The target is 50S ribosomal protein L29 from Planctomycetota.

Target sequence: MNIEITDRERELLLDILRDRLGTLREQIHHARTFRFREMLKDMQQVLKELIEKLDAAGQPTAAAGSRTHGESP

Starting nanobody, numbered sequentially along its chain: QVQLVESGGGLVQPGGSLRLSCAASGFTFSLKAMGWYRQAPGKQRELVARFLAEDITRYADSVKGRFTISGDNAKNTVYLQMNSLKPEDTAVYYCNARFFSYGRGGEVLDYWGQGTQVTVSS

In silico complex, binder last:
């Protein structure tokens, strides 16, 4: 299944997923049962793979034109 | 006002080491938004190393095993440790911050430092 997303959508998704990865890490550290912790680790792996996939889809080219503030000459 | 200030560049012999620093200010610093790129004379800017998340990094194949990206959230600083330097590593190295801004309308912001020169010459 293919879906097209914009750079704006991709960056928003990455921000959301990075935040979820952080909270998930905390849940794993405080998980009280082995089964719950393993479920959370499985979810963590899926999140990491999704982040890597979204990042790879948006690899900038050498001629990137999305300059805003702080641009170097 | 956003600022990314690189430092630590210089002239070094092949096989040497350098550590680059990028001090960030003027925005809510997040290590996971940070990366290093480089541009050699006559070539296009290329990825060297970046965070995908706090514990996930991506490296250019040409630097894997030799370069390490790291950071210190308390100091709003990201680092690039460069070991076993080669003449082909000669370039201007740029610090980058790329992230989604939740301001009106939402937008991708992409900030670059002024760069620091690294020269590897025998």

All structures here are predicted, and every effect on binding is a computed judgement of the interface, not a measurement.

## Step 1: Lys32 and Asp55

Changing the binder's Lys32 to Gln in CDR1 and Asp55 to Tyr in CDR2 is predicted to weaken binding greatly. The starting design remains the reference, the best design so far. In it, Lys32 rests against target Arg18 and forms a salt bridge with target Asp19, while the binder's Asp55 pairs with target Arg25. Both replacements are uncharged, but the variant cannot be placed reliably and neither change can be singled out.

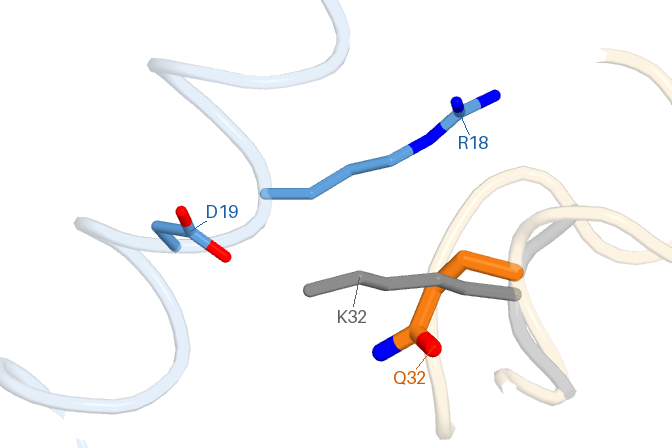
Lys32 to Gln overlaid on the reference pose near target Arg18 and Asp19, with the old side chain gray, the new one orange and target residues blue. Only one of the repeated predictions is pictured each time, with dashes for its possible hydrogen bonds; the text follows the consensus of the predictions, so the two can differ.

## Step 2: Arg98 and Tyr102

With Arg98 to Leu and Tyr102 to Pro, both in CDR3, predicted affinity is far lower, and the reference stands. Arg98 forms salt bridges with target Asp7 and Glu11, while Tyr102 lies against target Leu12 and hydrogen-bonds to target Asp15. Neither new side chain can make these polar contacts, which may be why no clear binding mode emerges.

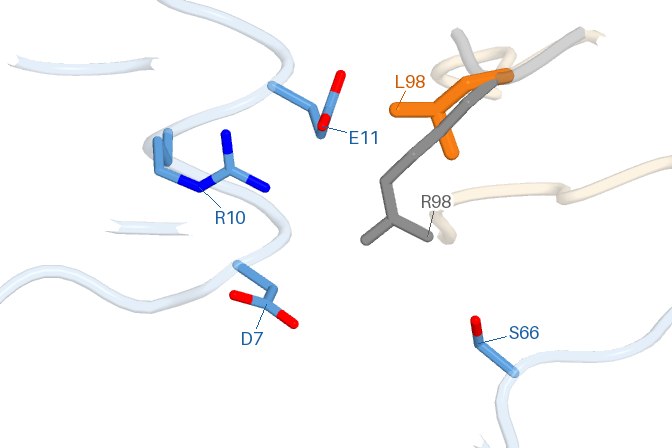
Arg98 to Leu overlaid on the reference pose, beside target Asp7, Arg10 and Glu11.

## Step 3: Phe99 and Gly105

Phe99 to Leu and Gly105 to Asn, in CDR3, leave predicted affinity about the same and are not kept. Phe99 only grazes target Glu11, and Leu makes no lasting contact. Asn105 preserves the glycine's hydrogen bond to target Arg8, plausibly because it comes from the backbone. The pose shifts, and framework Trp112 leaves target Arg67.

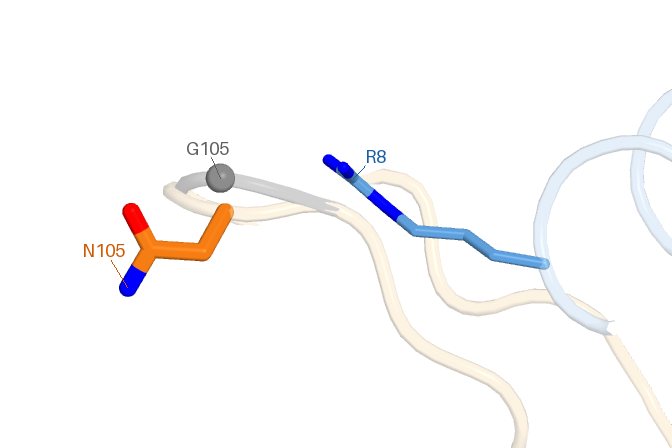
Gly105 to Asn, beside target Arg8.

## Step 4: Asp55 and Gly105

The modelled interface deteriorates sharply with Asp55 to Tyr in CDR2 and Gly105 to His in CDR3, so both are dropped. The pose is uncertain, but Tyr cannot reproduce the salt bridge to target Arg25. It has now appeared in two poor variants, which casts suspicion on it without clearing His105.

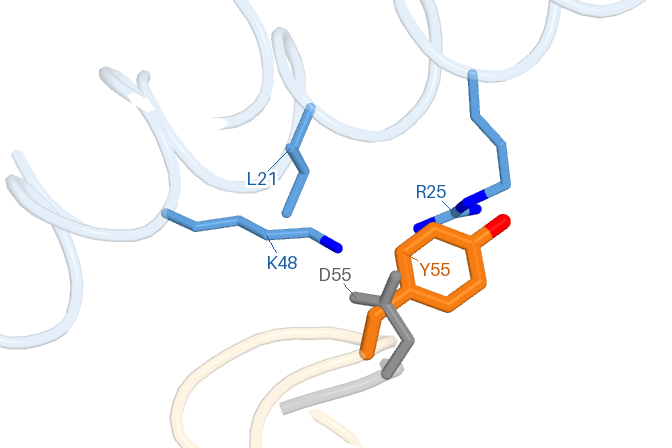
Asp55 to Tyr overlaid on the reference pose, near target Leu21, Arg25 and Lys48.

## Step 5: Phe100 and Gly106

Phe100 to Glu with Gly106 to Trp, in CDR3, is predicted to weaken binding, and the reference is unchanged. Phe100 nestles against target Arg8, Glu11 and Leu12, and the Gly106 backbone hydrogen-bonds to that arginine. The variant has no dependable pose. Glu may be repelled by target Glu11, or Trp may crowd the loop.

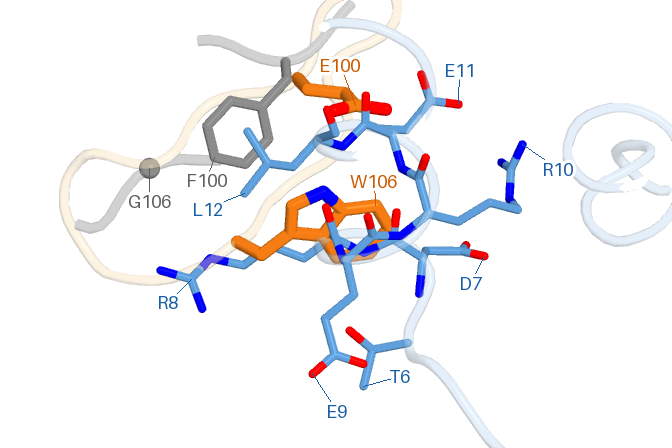
Phe100 to Glu and Gly106 to Trp overlaid on the reference pose, along target Thr6 to Leu12.

## Step 6: Leu52 and Tyr111

Predicted affinity is much lower for Leu52 to Lys in CDR2 with Tyr111 to Arg in CDR3, and neither is retained. Leu52 sits against target Glu52 and Asp55, its backbone bonded to target Arg18, while Tyr111 leans on target His69. Long, charged side chains may replace this packing poorly, though the variant's placement is too uncertain to tell.

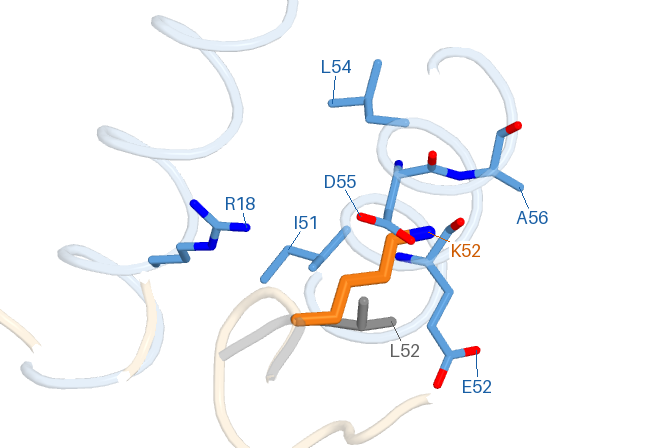
Leu52 to Lys overlaid on the reference pose, near target Arg18, Ile51, Glu52 and Asp55.

## Step 7: Lys32

Lys32 to Pro, alone in CDR1, improves the modelled interface and gives a new reference. Proline gives up the salt bridge to target Asp19 and only brushes target Arg18, but the pose shifts. The Leu31 backbone now hydrogen-bonds to that arginine, and the binder's Arg50 no longer sits close to its like charge. Leu52 and Ile56 reach target Ile51, while Arg98 loses target Asp7. The gain probably comes from this reseating, perhaps helped by a stiffer loop.

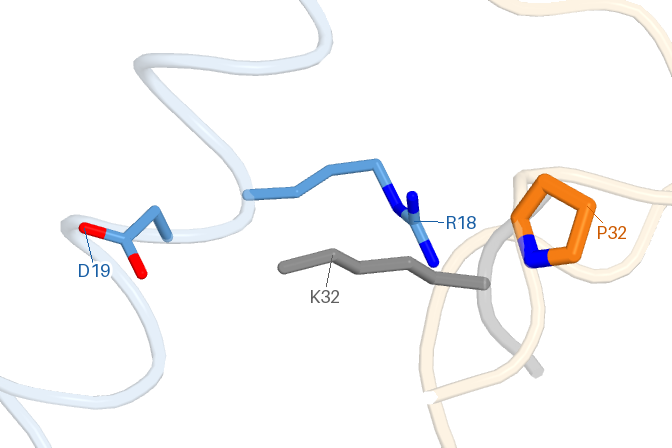
Lys32 to Pro, near target Arg18 and Asp19.

## Step 8: Leu52 and Phe99

Leu52 to Ser in CDR2 and Phe99 to Lys in CDR3 are predicted to weaken binding severely, and are discarded. No convincing pose is found. Ser is too small to cover target Ile51 and Asp55 as Leu52 does. Phe99 has little target contact to lose, although Lys there could disturb the loop itself.

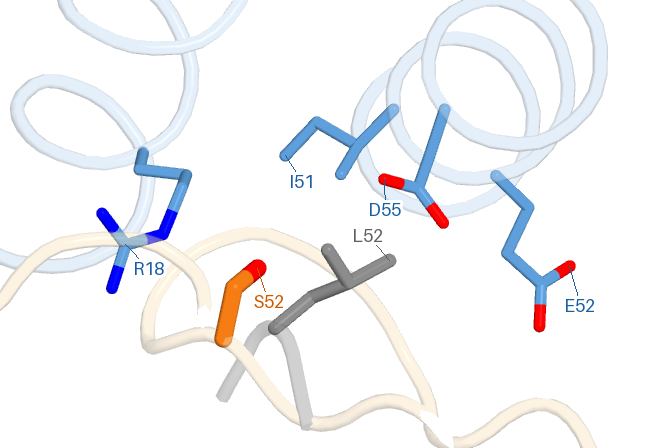
Leu52 to Ser overlaid on the reference pose, near target Arg18, Ile51, Glu52 and Asp55.

## Step 9: Ser30 and Asp110

With Ser30 to Arg in CDR1 and Asp110 to Tyr in CDR3, predicted affinity is higher, and this design becomes the reference. Ser30 has no stable contact, whereas Arg forms salt bridges with target Asp15 and Asp19, despite nearby target Arg18. Asp110 hydrogen-bonds to target Thr61; Tyr instead spreads over target Pro60, Thr61, Ala62 and Thr68 and pairs backbones with target His69. The binder's Asn96 also engages target Pro60. Either charge pairing or broader packing could explain the gain.

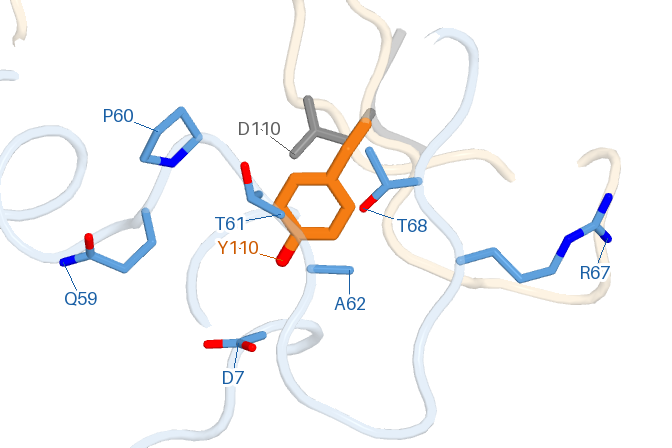
Asp110 to Tyr, among target Pro60, Thr61, Ala62 and Thr68.

## Step 10: Arg98

Arg98 to Pro in CDR3 lowers predicted affinity and is set aside. In the reference, the arginine forms salt bridges with target Glu11 and Asp55 and hydrogen-bonds to the target backbone at Asp55, Gly58 and Gln59. Proline keeps only the packing against target Glu11. The lost network apparently outweighs any relief from removing a positive charge near target Arg10.

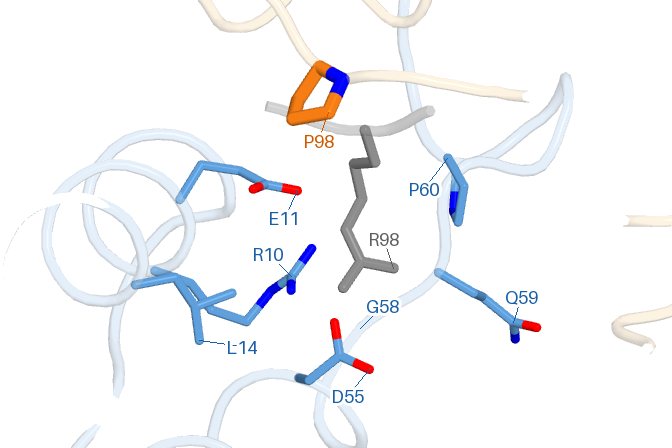
Arg98 to Pro, near target Arg10, Glu11, Asp55, Gly58 and Gln59.

## Step 11: Arg30 and Asp55

Arg30 to Phe in CDR1 with Asp55 to Glu in CDR2 makes the modelled interface deteriorate badly, so the reference holds. Phe cannot maintain the salt bridges to target Asp15 and Asp19. Glu retains the charge that pairs with target Arg25 and Lys48, but its extra length may fit poorly. With the pose unresolved, either could be responsible.

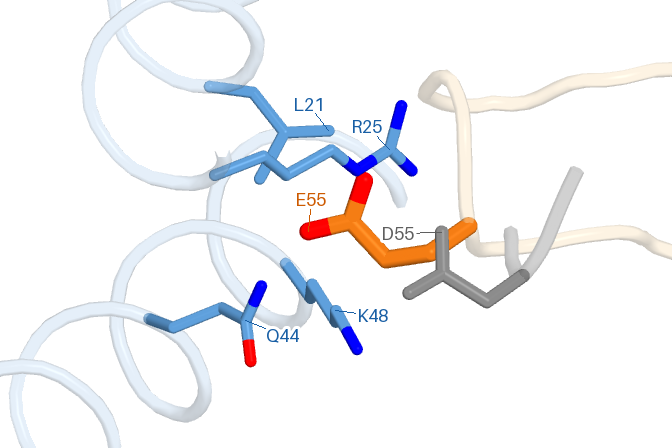
Asp55 to Glu overlaid on the reference pose, near target Arg25 and Lys48.

## Step 12: Ala53 and Ile56

Ala53 to Asp and Ile56 to Val, both in CDR2, are predicted to strengthen binding and carry forward as the reference. Ala53 hardly reaches target Leu21 and Arg25, whereas Asp rests on the leucine and forms a salt bridge with the arginine, as neighbouring Glu54 now does too. Val56 stays against target Lys48 and Glu52 but loses target Ile51, and the binder's Asp55 loses its bridge to that lysine. The acidic cluster around target Arg25 is a plausible source of the gain, though neither change is tested alone.

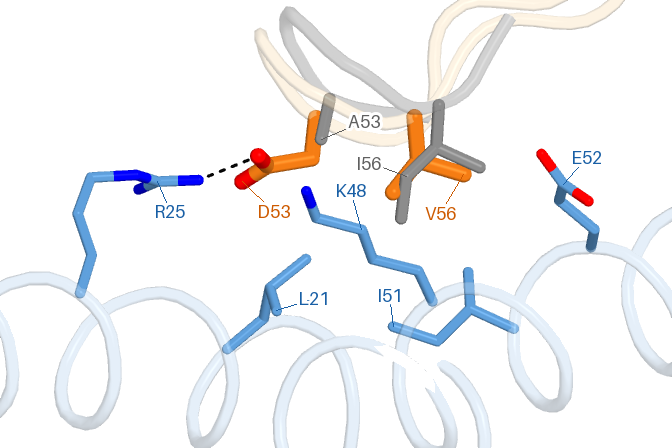
Ala53 to Asp and Ile56 to Val, near target Leu21, Arg25, Lys48, Ile51 and Glu52.

## Step 13: Arg58

Predicted affinity is far lower with Arg58 to Tyr in CDR2, and the arginine stays. It lies along target Glu52 and Ala56 and forms a salt bridge with target Asp55, whereas Tyr finds no lasting partner. Asn96 and Arg98 also lose their hydrogen bonds to the target backbone at Pro60 and Gln59, suggesting that Arg58 helps position the wider interface.

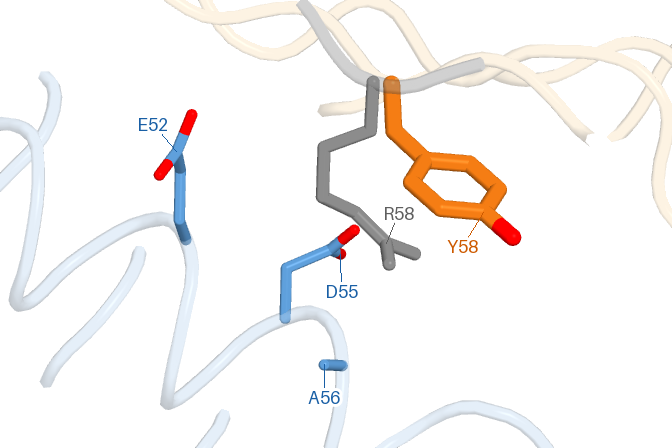
Arg58 to Tyr, near target Glu52, Asp55 and Ala56.

## Step 14: Asp55 and Glu107

The modelled interface deteriorates with Asp55 to Trp in CDR2 and Glu107 to Gln in CDR3, and neither is adopted. Trp lies against target Arg25 and Lys48 but cannot replace the salt bridge to the arginine. Gln gives up the bridge to target Arg67 and merely skims target Arg8. Either lost charge pair could account for the decline.

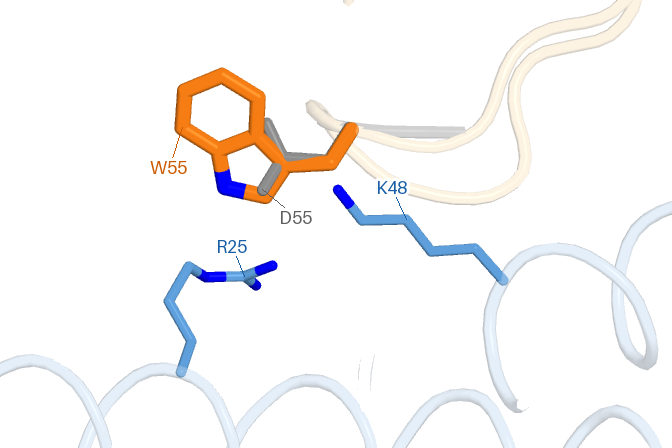
Asp55 to Trp, beside target Arg25 and Lys48.

## Step 15: Asp53

Asp53 to Trp in CDR2 is predicted to weaken binding, leaving the reference in place. The large ring contacts target Arg18, Leu21 and Gly22, but the salt bridge to target Arg25 is gone. The binder's Asp55 also switches from that arginine to target Lys48. Charge seems to matter more here than added surface.

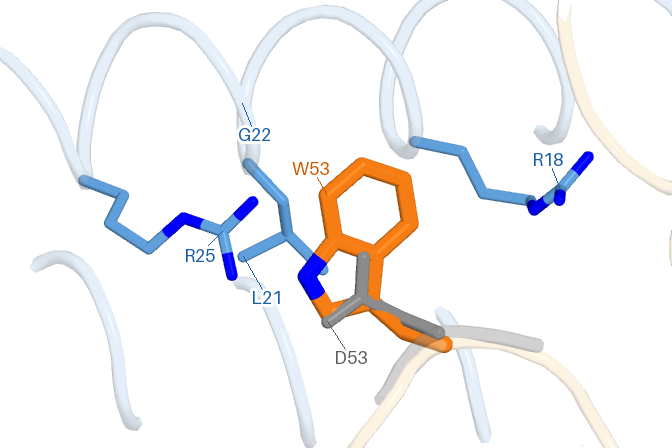
Asp53 to Trp, among target Arg18, Leu21, Gly22 and Arg25.

## Step 16: Arg98 and Leu109

With Arg98 to Leu and Leu109 to Phe in CDR3, predicted affinity is much lower, and both are rejected. The variant has no well-defined pose. Leu109 only grazes target Arg67, so the loss of Arg98's polar network is the likelier cause. That fits the result with Pro98, though Phe109 may contribute.

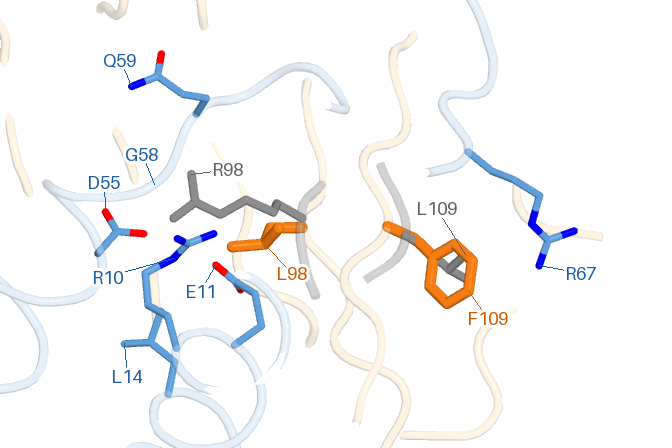
Arg98 to Leu and Leu109 to Phe overlaid on the reference pose, near target Glu11, Asp55, Gly58, Gln59 and Arg67.

## What this target wants

The best design is the reference from step 12, carrying Ser30 to Arg, Lys32 to Pro, Ala53 to Asp, Ile56 to Val and Asp110 to Tyr. Its predicted affinity is far higher than the starting design's, and its interface is modelled with confidence.

Final sequence: QVQLVESGGGLVQPGGSLRLSCAASGFTFRLPAMGWYRQAPGKQRELVARFLDEDVTRYADSVKGRFTISGDNAKNTVYLQMNSLKPEDTAVYYCNARFFSYGRGGEVLYYWGQGTQVTVSS

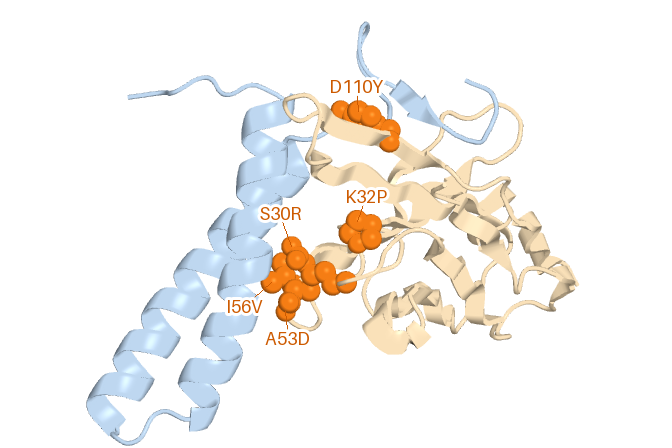
The final complex, with the target pale blue, the binder pale orange and side chains that differ from the start as orange spheres.

The predictions favor charges matched to each patch of the target. Single changes support Arg58 facing target Asp55, Arg98 reaching target Glu11, Asp55 and the nearby backbone, and Asp53 facing target Arg25. They also favor Pro over Lys at binder position 32.

Paired changes give weaker support for Arg30 beside target Asp15 and for a short acid at binder position 55. They likewise favor hydrophobic or aromatic packing: Leu52 against target Ile51, Phe100 and Tyr102 against target Leu12, and Tyr110 across target Pro60 to Ala62.

The predictions argue against trading the salt bridges at binder positions 53, 55, 58 and 98 for uncharged side chains, even large aromatic ones, and more tentatively against putting polar or charged residues in place of Leu52 or Phe100.